The target is a bacterial peptidoglycan recognition protein family domain-containing protein.

Target sequence: MRKINEIIVHCTATQDGKNIKVEDINRWHKERGWNMIGYHYVVYLDGSVHVGRSEEQIGAHCLKHNTNSIGVVYVGGLDTEGRPKDTRTEAQKKGLRQILTELKRKYPKATIHSHKDFAPKACPSFDATKEYKDIK

Starting antibody Fv, with heavy (H:) and light (L:) chains each numbered sequentially: VH: QVQLVQSGAEVKKPGASVKVSCKGSGYSSPQDETHWVRQAPGQRLEWIGEILTGWTYAKYNQKFKGRVTLTVDISASTAYMELSSLRSEDTAVYYCAREAPGYDDGMGIWGQGTLVTVSS VL: DVVMTQSPLSLPVTPGEPASISCRSSQSVSSKYGALYVNWYLQKPGQSPQLLIYGADDRYSGVPDRFSGSGSGTDFTLKISRVEAEDVGVYYCMQLTHTPATFGQGTKVEIK

Predicted complex (target, then binder):
Amino acid sequence: MRKINEIIVHCTATQDGKNIKVEDINRWHKERGWNMIGYHYVVYLDGSVHVGRSEEQIGAHCLKHNTNSIGVVYVGGLDTEGRPKDTRTEAQKKGLRQILTELKRKYPKATIHSHKDFAPKACPSFDATKEYKDIK
Amino acid sequence: QVQLVQSGAEVKKPGASVKVSCKGSGYSSPQDETHWVRQAPGQRLEWIGEILTGWTYAKYNQKFKGRVTLTVDISASTAYMELSSLRSEDTAVYYCAREAPGYDDGMGIWGQGTLVTVSS
Amino acid sequence: DVVMTQSPLSLPVTPGEPASISCRSSQSVSSKYGALYVNWYLQKPGQSPQLLIYGADDRYSGVPDRFSGSGSGTDFTLKISRVEAEDVGVYYCMQLTHTPATFGQGTKVEIK
Repeated sequence: MRKINEIIVHCTATQDGKNIKVEDINRWHKERGWNMIGYHYVVYLDGSVHVGRSEEQIGAHCLKHNTNSIGVVYVGGLDTEGRPKDTRTEAQKKGLRQILTELKRKYPKATIHSHKDFAPKACPSFDATKEYKDIK
Repeated sequence: QVQLVQSGAEVKKPGASVKVSCKGSGYSSPQDETHWVRQAPGQRLEWIGEILTGWTYAKYNQKFKGRVTLTVDISASTAYMELSSLRSEDTAVYYCAREAPGYDDGMGIWGQGTLVTVSS
Repeated sequence: DVVMTQSPLSLPVTPGEPASISCRSSQSVSSKYGALYVNWYLQKPGQSPQLLIYGADDRYSGVPDRFSGSGSGTDFTLKISRVEAEDVGVYYCMQLTHTPATFGQGTKVEIK
């Protein structure tokens, strides 16, 4: 079992309301030269949580942080013109909080972060570090 | 894996526009981005802006806002930079660059450059 | 805009000897969690820039281990442990933390 110090929240960087599935992200990441989807969990527009990469595997979602982290991505993060926007549906807000709470219970010493805490990006288009500071 | 091939050199008059193309594989993911940078003769590199694949919104250096338009044509695997209202000080080599796969480097892979000369 | 200032601007070297280039930013380029968005590039004569170091201290794929980067806050250094003839060109630092991304003036490294 990998030592997990961080849980990192991402967005897919896709248009508000565009329906993206694990299979789509897997295709994109394979085309980049990875073996499979780099995130561990994907939160769909309906709030349902789907497994990407197994938690036992090192992810490919945040350089220098992959070894000891879990990557959680929600579908969205851009407005209809491609600008960063918090596009989370109410169902996604609930689903994200649920999976993050479950992961925090499993890894109680882990801290929850935004991708932008560690990369020069707008991802996940809201401040996940601040929003989820209350979890555990 | 990714190679960026730019369009050829251009000579323009002041007030004209130029459109530089940047062709490369890997424009298939909306998470990919393309940067544009220029280098005037004897001067440092200067960042122009960036665009995500398939979007009309781009982030621009304020210096160029209003004169530059960045686009991506996914079907042609080609990014474009169009600079309008050209001035002699826009004479430079224009580069496209993208993030290398698996890196958070911003600009790991660069095109060969396109010389744009603006003279009256 | 963040100003990146390199020193020296010209660096004649003898092959086999070490070289060191510094880069200072006009404001901190650290994220609030300590990530550093500073890259080093080499532009060989007649070529486009090539990435050497990203994130202040990580070597890019295929870059020889004689190249190393270090630094924090506002002060960054590129070191070449033993300069080779193929290392000639202009070296640039760049910051990505603040928009617009900005480059240093360049340091011309040449064999003396």

All structures and outcomes here are computed predictions, with nothing measured in a lab.

## Step 1: H:Ser29

Does leucine in place of H:Ser29 weaken predicted binding? Yes, by a wide margin. The serine, in CDR-H1, rests against the target's Trp28, while the leucine variant cannot be placed reliably on the target. A bulky side chain may not fit here, and the starting design remains the running best.

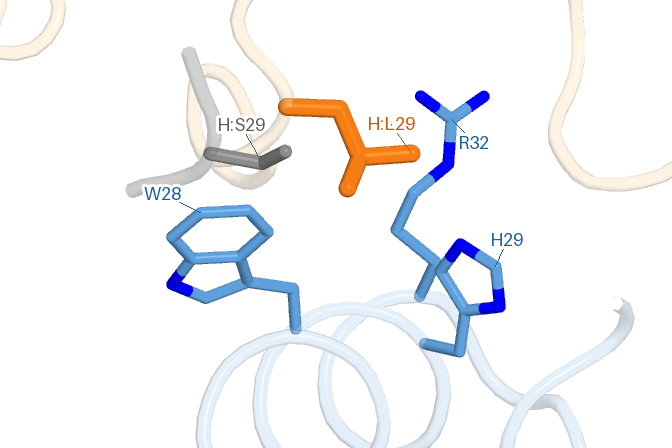
Leucine in place of H:Ser29, with the old side chain gray, the new one orange and the target's Trp28, His29 and Arg32 blue. These views use one predicted model apiece and draw its polar contacts as dashes; only those that persist from model to model count as bonds in the text.

## Step 2: H:Pro30

How does predicted binding shift, if at all, with threonine in place of H:Pro30? It shifts downward, so proline stays. Its ring lies against the target's Thr14 and Trp28. Threonine yields no trustworthy complex to inspect, but proline's rigidity may help shape the loop for that surface.

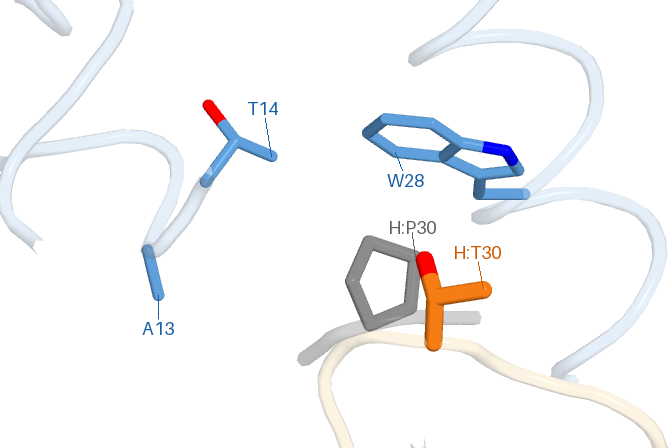
Threonine in place of H:Pro30, near the target's Ala13, Thr14 and Trp28.

## Step 3: H:Trp55

Which is predicted to bind more tightly, the running best or a variant with alanine in place of H:Trp55? The variant, which becomes the running best.

The CDR-H2 tryptophan covers the target's Thr14, Gln15, Leu78, Glu81 and Gly82, a patch alanine hardly reaches. However, the backbone of H:Gly54 now hydrogen bonds to the target's Gln15, and H:Thr56 to the backbone of its Glu81. Removing the large ring probably lets the loop settle closer.

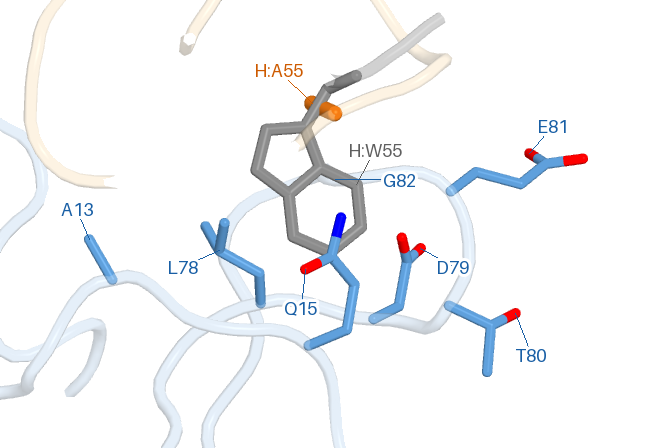
Alanine in place of H:Trp55, near the target's Gln15, Leu78, Glu81 and Gly82.

## Step 4: H:Pro30 and L:Tyr33

Is binding expected to weaken with glutamate in place of H:Pro30 and arginine in place of L:Tyr33? Yes, severely, and neither swap is kept. Beforehand, the proline meets the target's Thr14 and Trp28, and the tyrosine its Asp117 and Thr129. Afterward the complex is too uncertain to read, and this step alone cannot divide the blame.

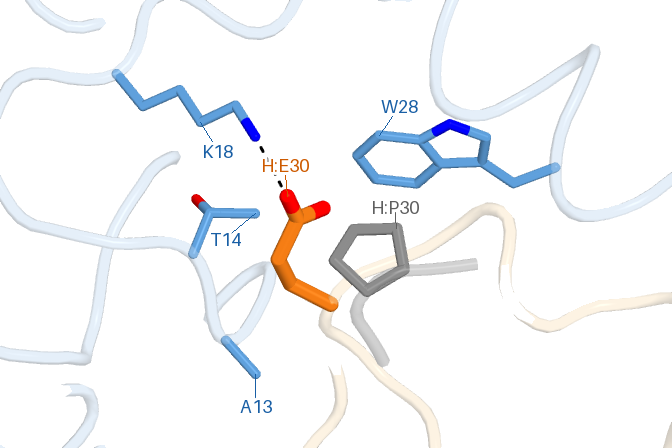
Glutamate in place of H:Pro30, near the target's Ala13, Thr14, Lys18 and Trp28.

## Step 5: H:Gly102 and H:Tyr103

What happens to modelled binding with serine in place of H:Gly102 and methionine in place of H:Tyr103? It improves, and both CDR-H3 swaps carry forward.

Serine, like glycine, only grazes the target. Where tyrosine leans on the target's Leu63, flexible methionine lies against its Trp34 and His61. Hydrogen bonds also appear from the H:Glu99 backbone, the H:Pro101 backbone and H:Asp104 to the target's Arg32, Trp34 and His115, respectively, while H:Tyr57 and L:Tyr37 give up some contact. The loop may be better seated, though neither swap can claim the credit alone.

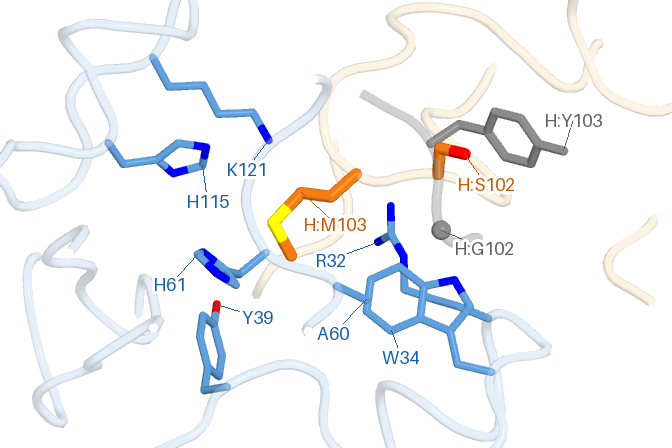
Serine in place of H:Gly102 and methionine in place of H:Tyr103, with the old binder laid onto the new pose near the target's Arg32, Trp34 and His61.

## Step 6: H:Tyr57

Which should hold the target more tightly, the running best or a variant with aspartate in place of H:Tyr57? Neither; they are predicted to be about equal, so tyrosine stays. Both residues make a backbone hydrogen bond with the target's Glu81. Aspartate trades packing against the target's Arg83 for a salt bridge to it, while H:Arg98 ends up near the target's like-charged Arg32. These changes may cancel.

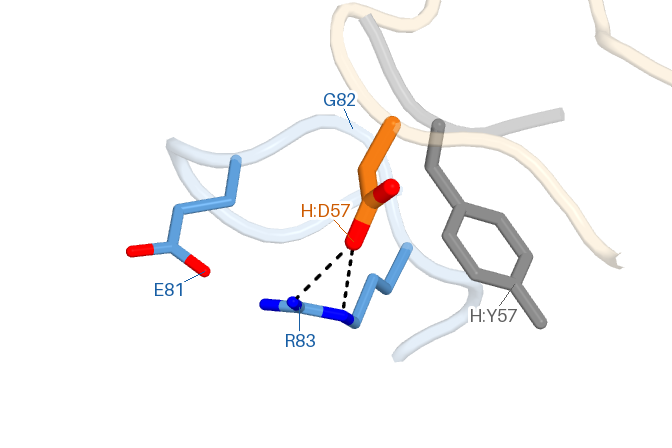
Aspartate in place of H:Tyr57, near the target's Glu81, Gly82 and Arg83.

## Step 7: H:Ser28

Does threonine in place of H:Ser28 make a weaker predicted binder? Not weaker, just equivalent. Both side chains carry a hydroxyl and hydrogen bond to the target's Glu31, so the extra methyl group seems to matter little. Serine is retained.

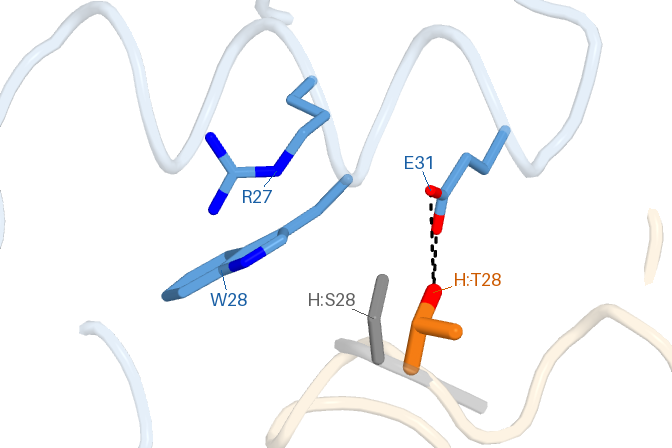
Threonine in place of H:Ser28, near the target's Arg27, Trp28 and Glu31.

## Step 8: H:Leu52

Does computed binding move with methionine in place of H:Leu52? Not appreciably, and leucine stays. Leucine sits against the target's Leu78, whereas methionine only brushes that residue and Ala13. H:Arg98 also approaches the target's Arg32 again. Snug hydrophobic contact here appears to contribute little.

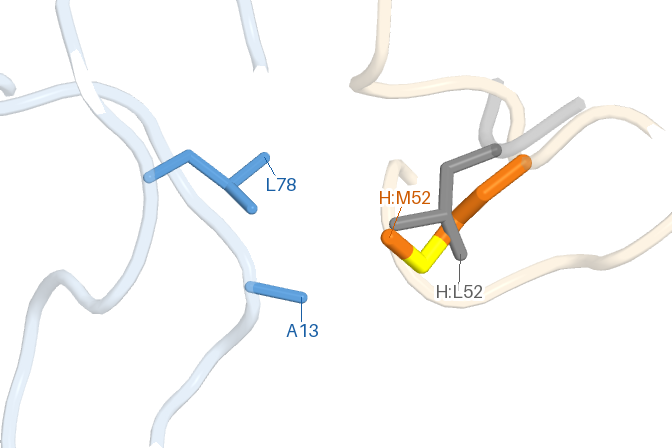
Methionine in place of H:Leu52, near the target's Ala13 and Leu78.

## Step 9: L:Tyr33

Set arginine in place of L:Tyr33 against the running best: which is expected to bind more tightly? They look equivalent in the prediction, so tyrosine remains. Its ring contacts the target's Asp117 and Phe118. Arginine loses the latter but adds a salt bridge to the former, plausibly an even trade. This points to glutamate at H:30 as the problem in step 4, although the surrounding design has since changed.

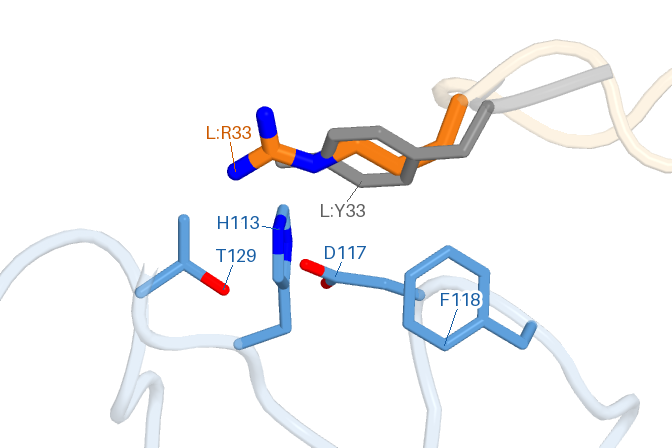
Arginine in place of L:Tyr33, near the target's His113, Asp117, Phe118 and Thr129.

## Step 10: H:Ser29 and L:Gly55

Do glutamate in place of H:Ser29 and lysine in place of L:Gly55 weaken predicted binding? Yes, greatly, and both are dropped. In the running best, the serine touches the target's Trp28 and the glycine backbone hydrogen bonds to its Lys64. The variant has no dependable bound structure. Glutamate may be too long, or lysine may repel the target's Lys64, but the effects cannot be separated.

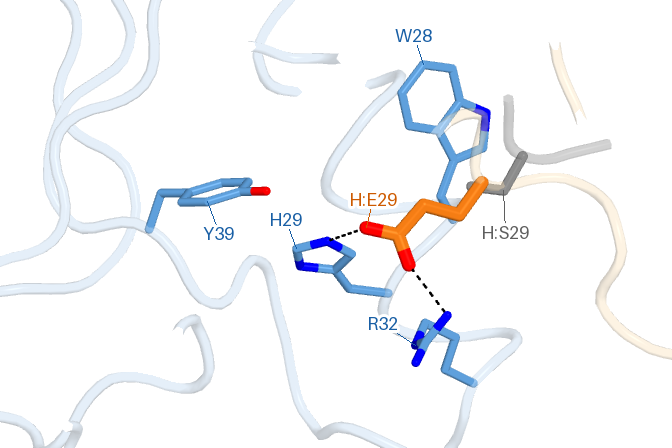
Glutamate in place of H:Ser29, near the target's Trp28, His29, Arg32 and Tyr39.

## Step 11: L:Tyr54

How does modelled binding respond to lysine in place of L:Tyr54? It holds about steady, and the swap is not kept. Either residue at this framework position lies against the target's Leu63, suggesting that lysine's hydrocarbon stem can stand in for the ring.

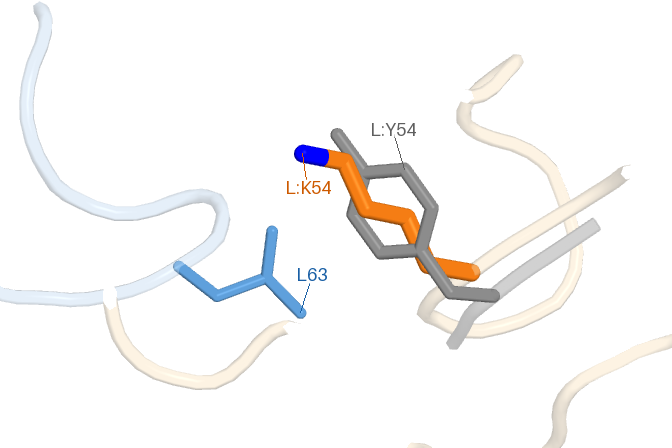
Lysine in place of L:Tyr54, near the target's Leu63.

## Step 12: H:Glu99 and L:Asp58

Which is the tighter predicted binder, the running best or a variant with tyrosine in place of H:Glu99 and tryptophan in place of L:Asp58? The running best, by far, so both acids stay.

Glutamate forms salt bridges with the target's Arg32 and Lys121, which tyrosine scarcely contacts. Tryptophan still touches the target's Lys64 but lacks aspartate's salt bridge to it. Among other rearrangements, H:Asp104 loses its bridge to the target's Lys121. Lost charge pairing is the likely cause, though each swap's share is unknown.

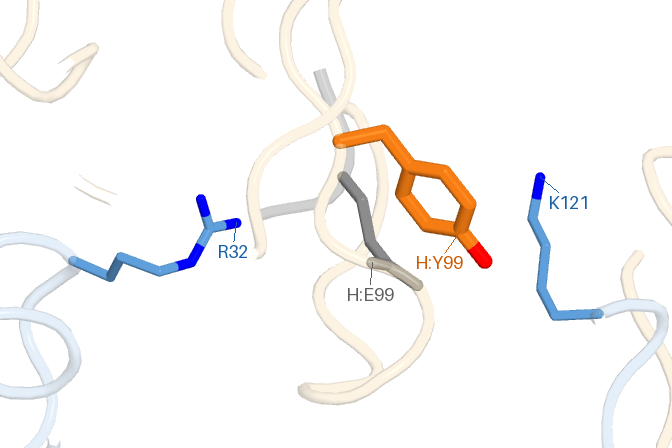
Tyrosine in place of H:Glu99, near the target's Arg32 and Lys121.

## Step 13: H:Asp105

Is predicted binding weaker with isoleucine in place of H:Asp105? It is stronger, in fact, and isoleucine joins the running best. Both residues only skim the target's Leu63, while H:Gln31 loses packing against the target's Thr12 and H:Glu99 its backbone hydrogen bond to the target's Arg32. The contacts do not explain the gain, though a nonpolar side chain may suit a neighbouring leucine better than a charge does.

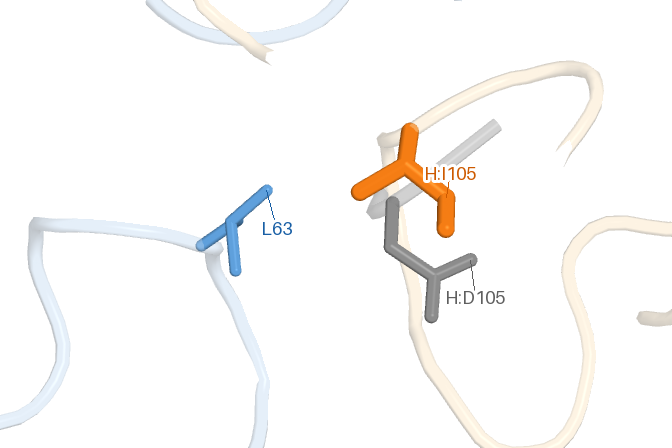
Isoleucine in place of H:Asp105, near the target's Leu63.

## Step 14: H:Gln31

Which way, if any, does computed binding go with threonine in place of H:Gln31? It goes down, so glutamine stays. Glutamine rests on the target's Trp28 and hydrogen bonds to its His29, Tyr39 and Thr12 backbone. Threonine makes only glancing contact, probably because it is too short. H:Glu33 gains a salt bridge to the target's Lys121, but H:Ser29, H:Leu52 and H:Thr56 all lose interactions.

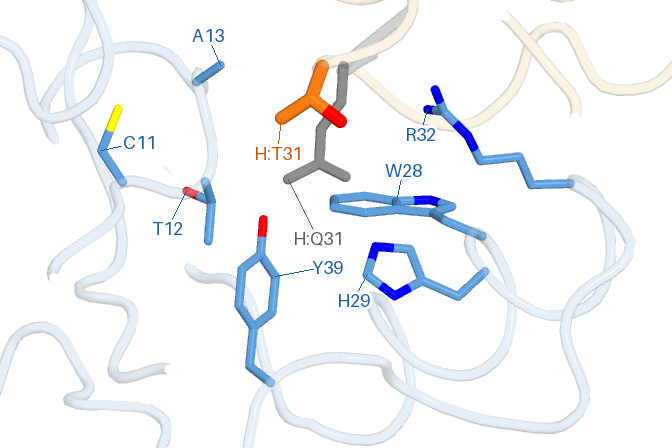
Threonine in place of H:Gln31, near the target's Thr12, Trp28, His29 and Tyr39.

## Step 15: L:Tyr37

Between the running best and a variant with methionine in place of L:Tyr37, which has the higher predicted affinity? Neither stands out, and the running best is unchanged. Methionine keeps tyrosine's packing against the target's Phe118, Ala119 and Pro120, but not its hydrogen bonds to the backbone there. H:Tyr57, H:Ser102 and L:Asp58 also shed contacts. The hydrogen bonds from L:Tyr37 therefore seem dispensable.

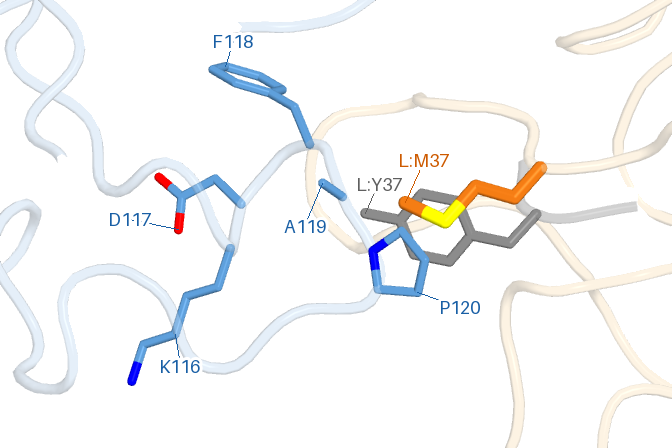
Methionine in place of L:Tyr37, near the target's Phe118, Ala119 and Pro120.

## Step 16: H:Ser29, H:Met103 and L:Tyr37

Does predicted binding weaken with aspartate in place of H:Ser29, tyrosine in place of H:Met103 and asparagine in place of L:Tyr37? No, it strengthens, and all three swaps are kept.

Aspartate preserves serine's contact with the target's Trp28 and adds a salt bridge to its Arg32. Tyrosine, back at H:103, keeps methionine's contacts with the target's Trp34 and His61, while also leaning on its Arg32 and hydrogen bonding to its His29. The smaller asparagine retains only the contact with the target's Pro120.

Meanwhile, H:Gln31 leaves the target's Thr12, Trp28 and His29 for its Ala13 and Cys11 backbone. Closer engagement of the target's Arg32 may explain the gain, but no swap is isolated.

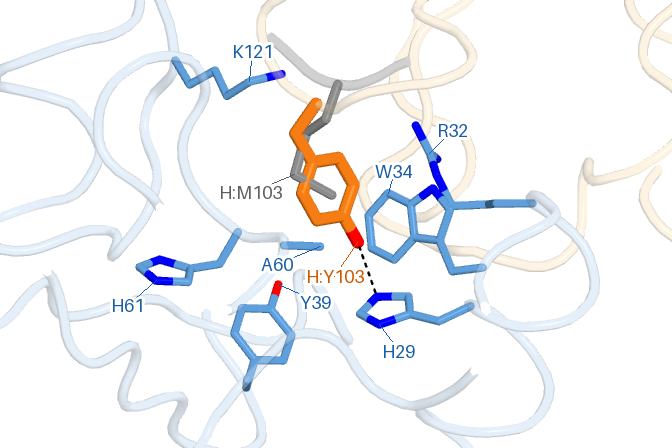
Tyrosine in place of H:Met103, near the target's His29, Arg32, Trp34 and His61.

## What the target wants

The design from step 16 is the overall best, predicted to bind far better than the start. It differs by H:Asp29, H:Ala55, H:Ser102, H:Ile105 and L:Asn37.

Final sequence: VH: QVQLVQSGAEVKKPGASVKVSCKGSGYSDPQDETHWVRQAPGQRLEWIGEILTGATYAKYNQKFKGRVTLTVDISASTAYMELSSLRSEDTAVYYCAREAPSYDIGMGIWGQGTLVTVSS VL: DVVMTQSPLSLPVTPGEPASISCRSSQSVSSKYGALNVNWYLQKPGQSPQLLIYGADDRYSGVPDRFSGSGSGTDFTLKISRVEAEDVGVYYCMQLTHTPATFGQGTKVEIK

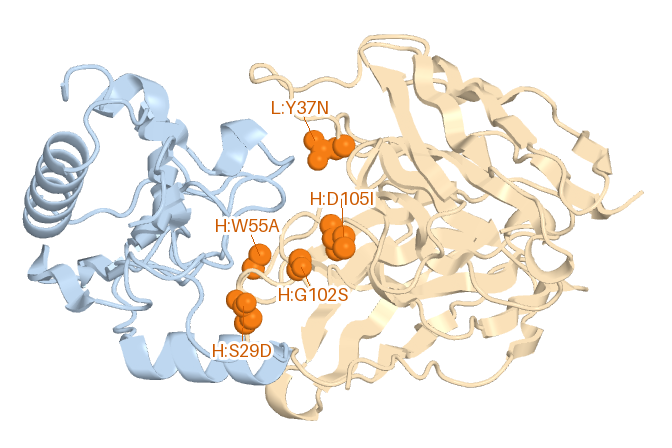
The whole final complex, with the target pale blue, the binder pale orange and the side chains that differ from the start as orange spheres.

The predictions favor acidic side chains facing the target's positive charges: H:Asp29 and H:Asp32 at its Arg32; H:Glu33, H:Glu99 and H:Asp104 at its Lys121; and L:Asp57 and L:Asp58 at its Lys64.

In CDR-H1, they favor a short serine or aspartate at H:29, proline at H:30 and glutamine's long polar reach at H:31. A small residue at H:55 appears to let CDR-H2 hydrogen bond to the target. In CDR-H3, the favored designs put a large side chain at H:103 against the target's Trp34 and His61, and a nonpolar one at H:105 beside its Leu63. There is more latitude at H:28, H:52, H:57, L:33, L:37 and L:54, where single swaps leave predicted binding about level.

The predictions argue against leucine at H:29, replacing H:Pro30, shortening H:Gln31 and tryptophan at H:55. Less certainly, since the evidence comes from paired swaps, they also disfavor glutamate at H:29 together with lysine at L:55, and trading the salt-bridging acids at H:99 and L:58 for aromatic rings.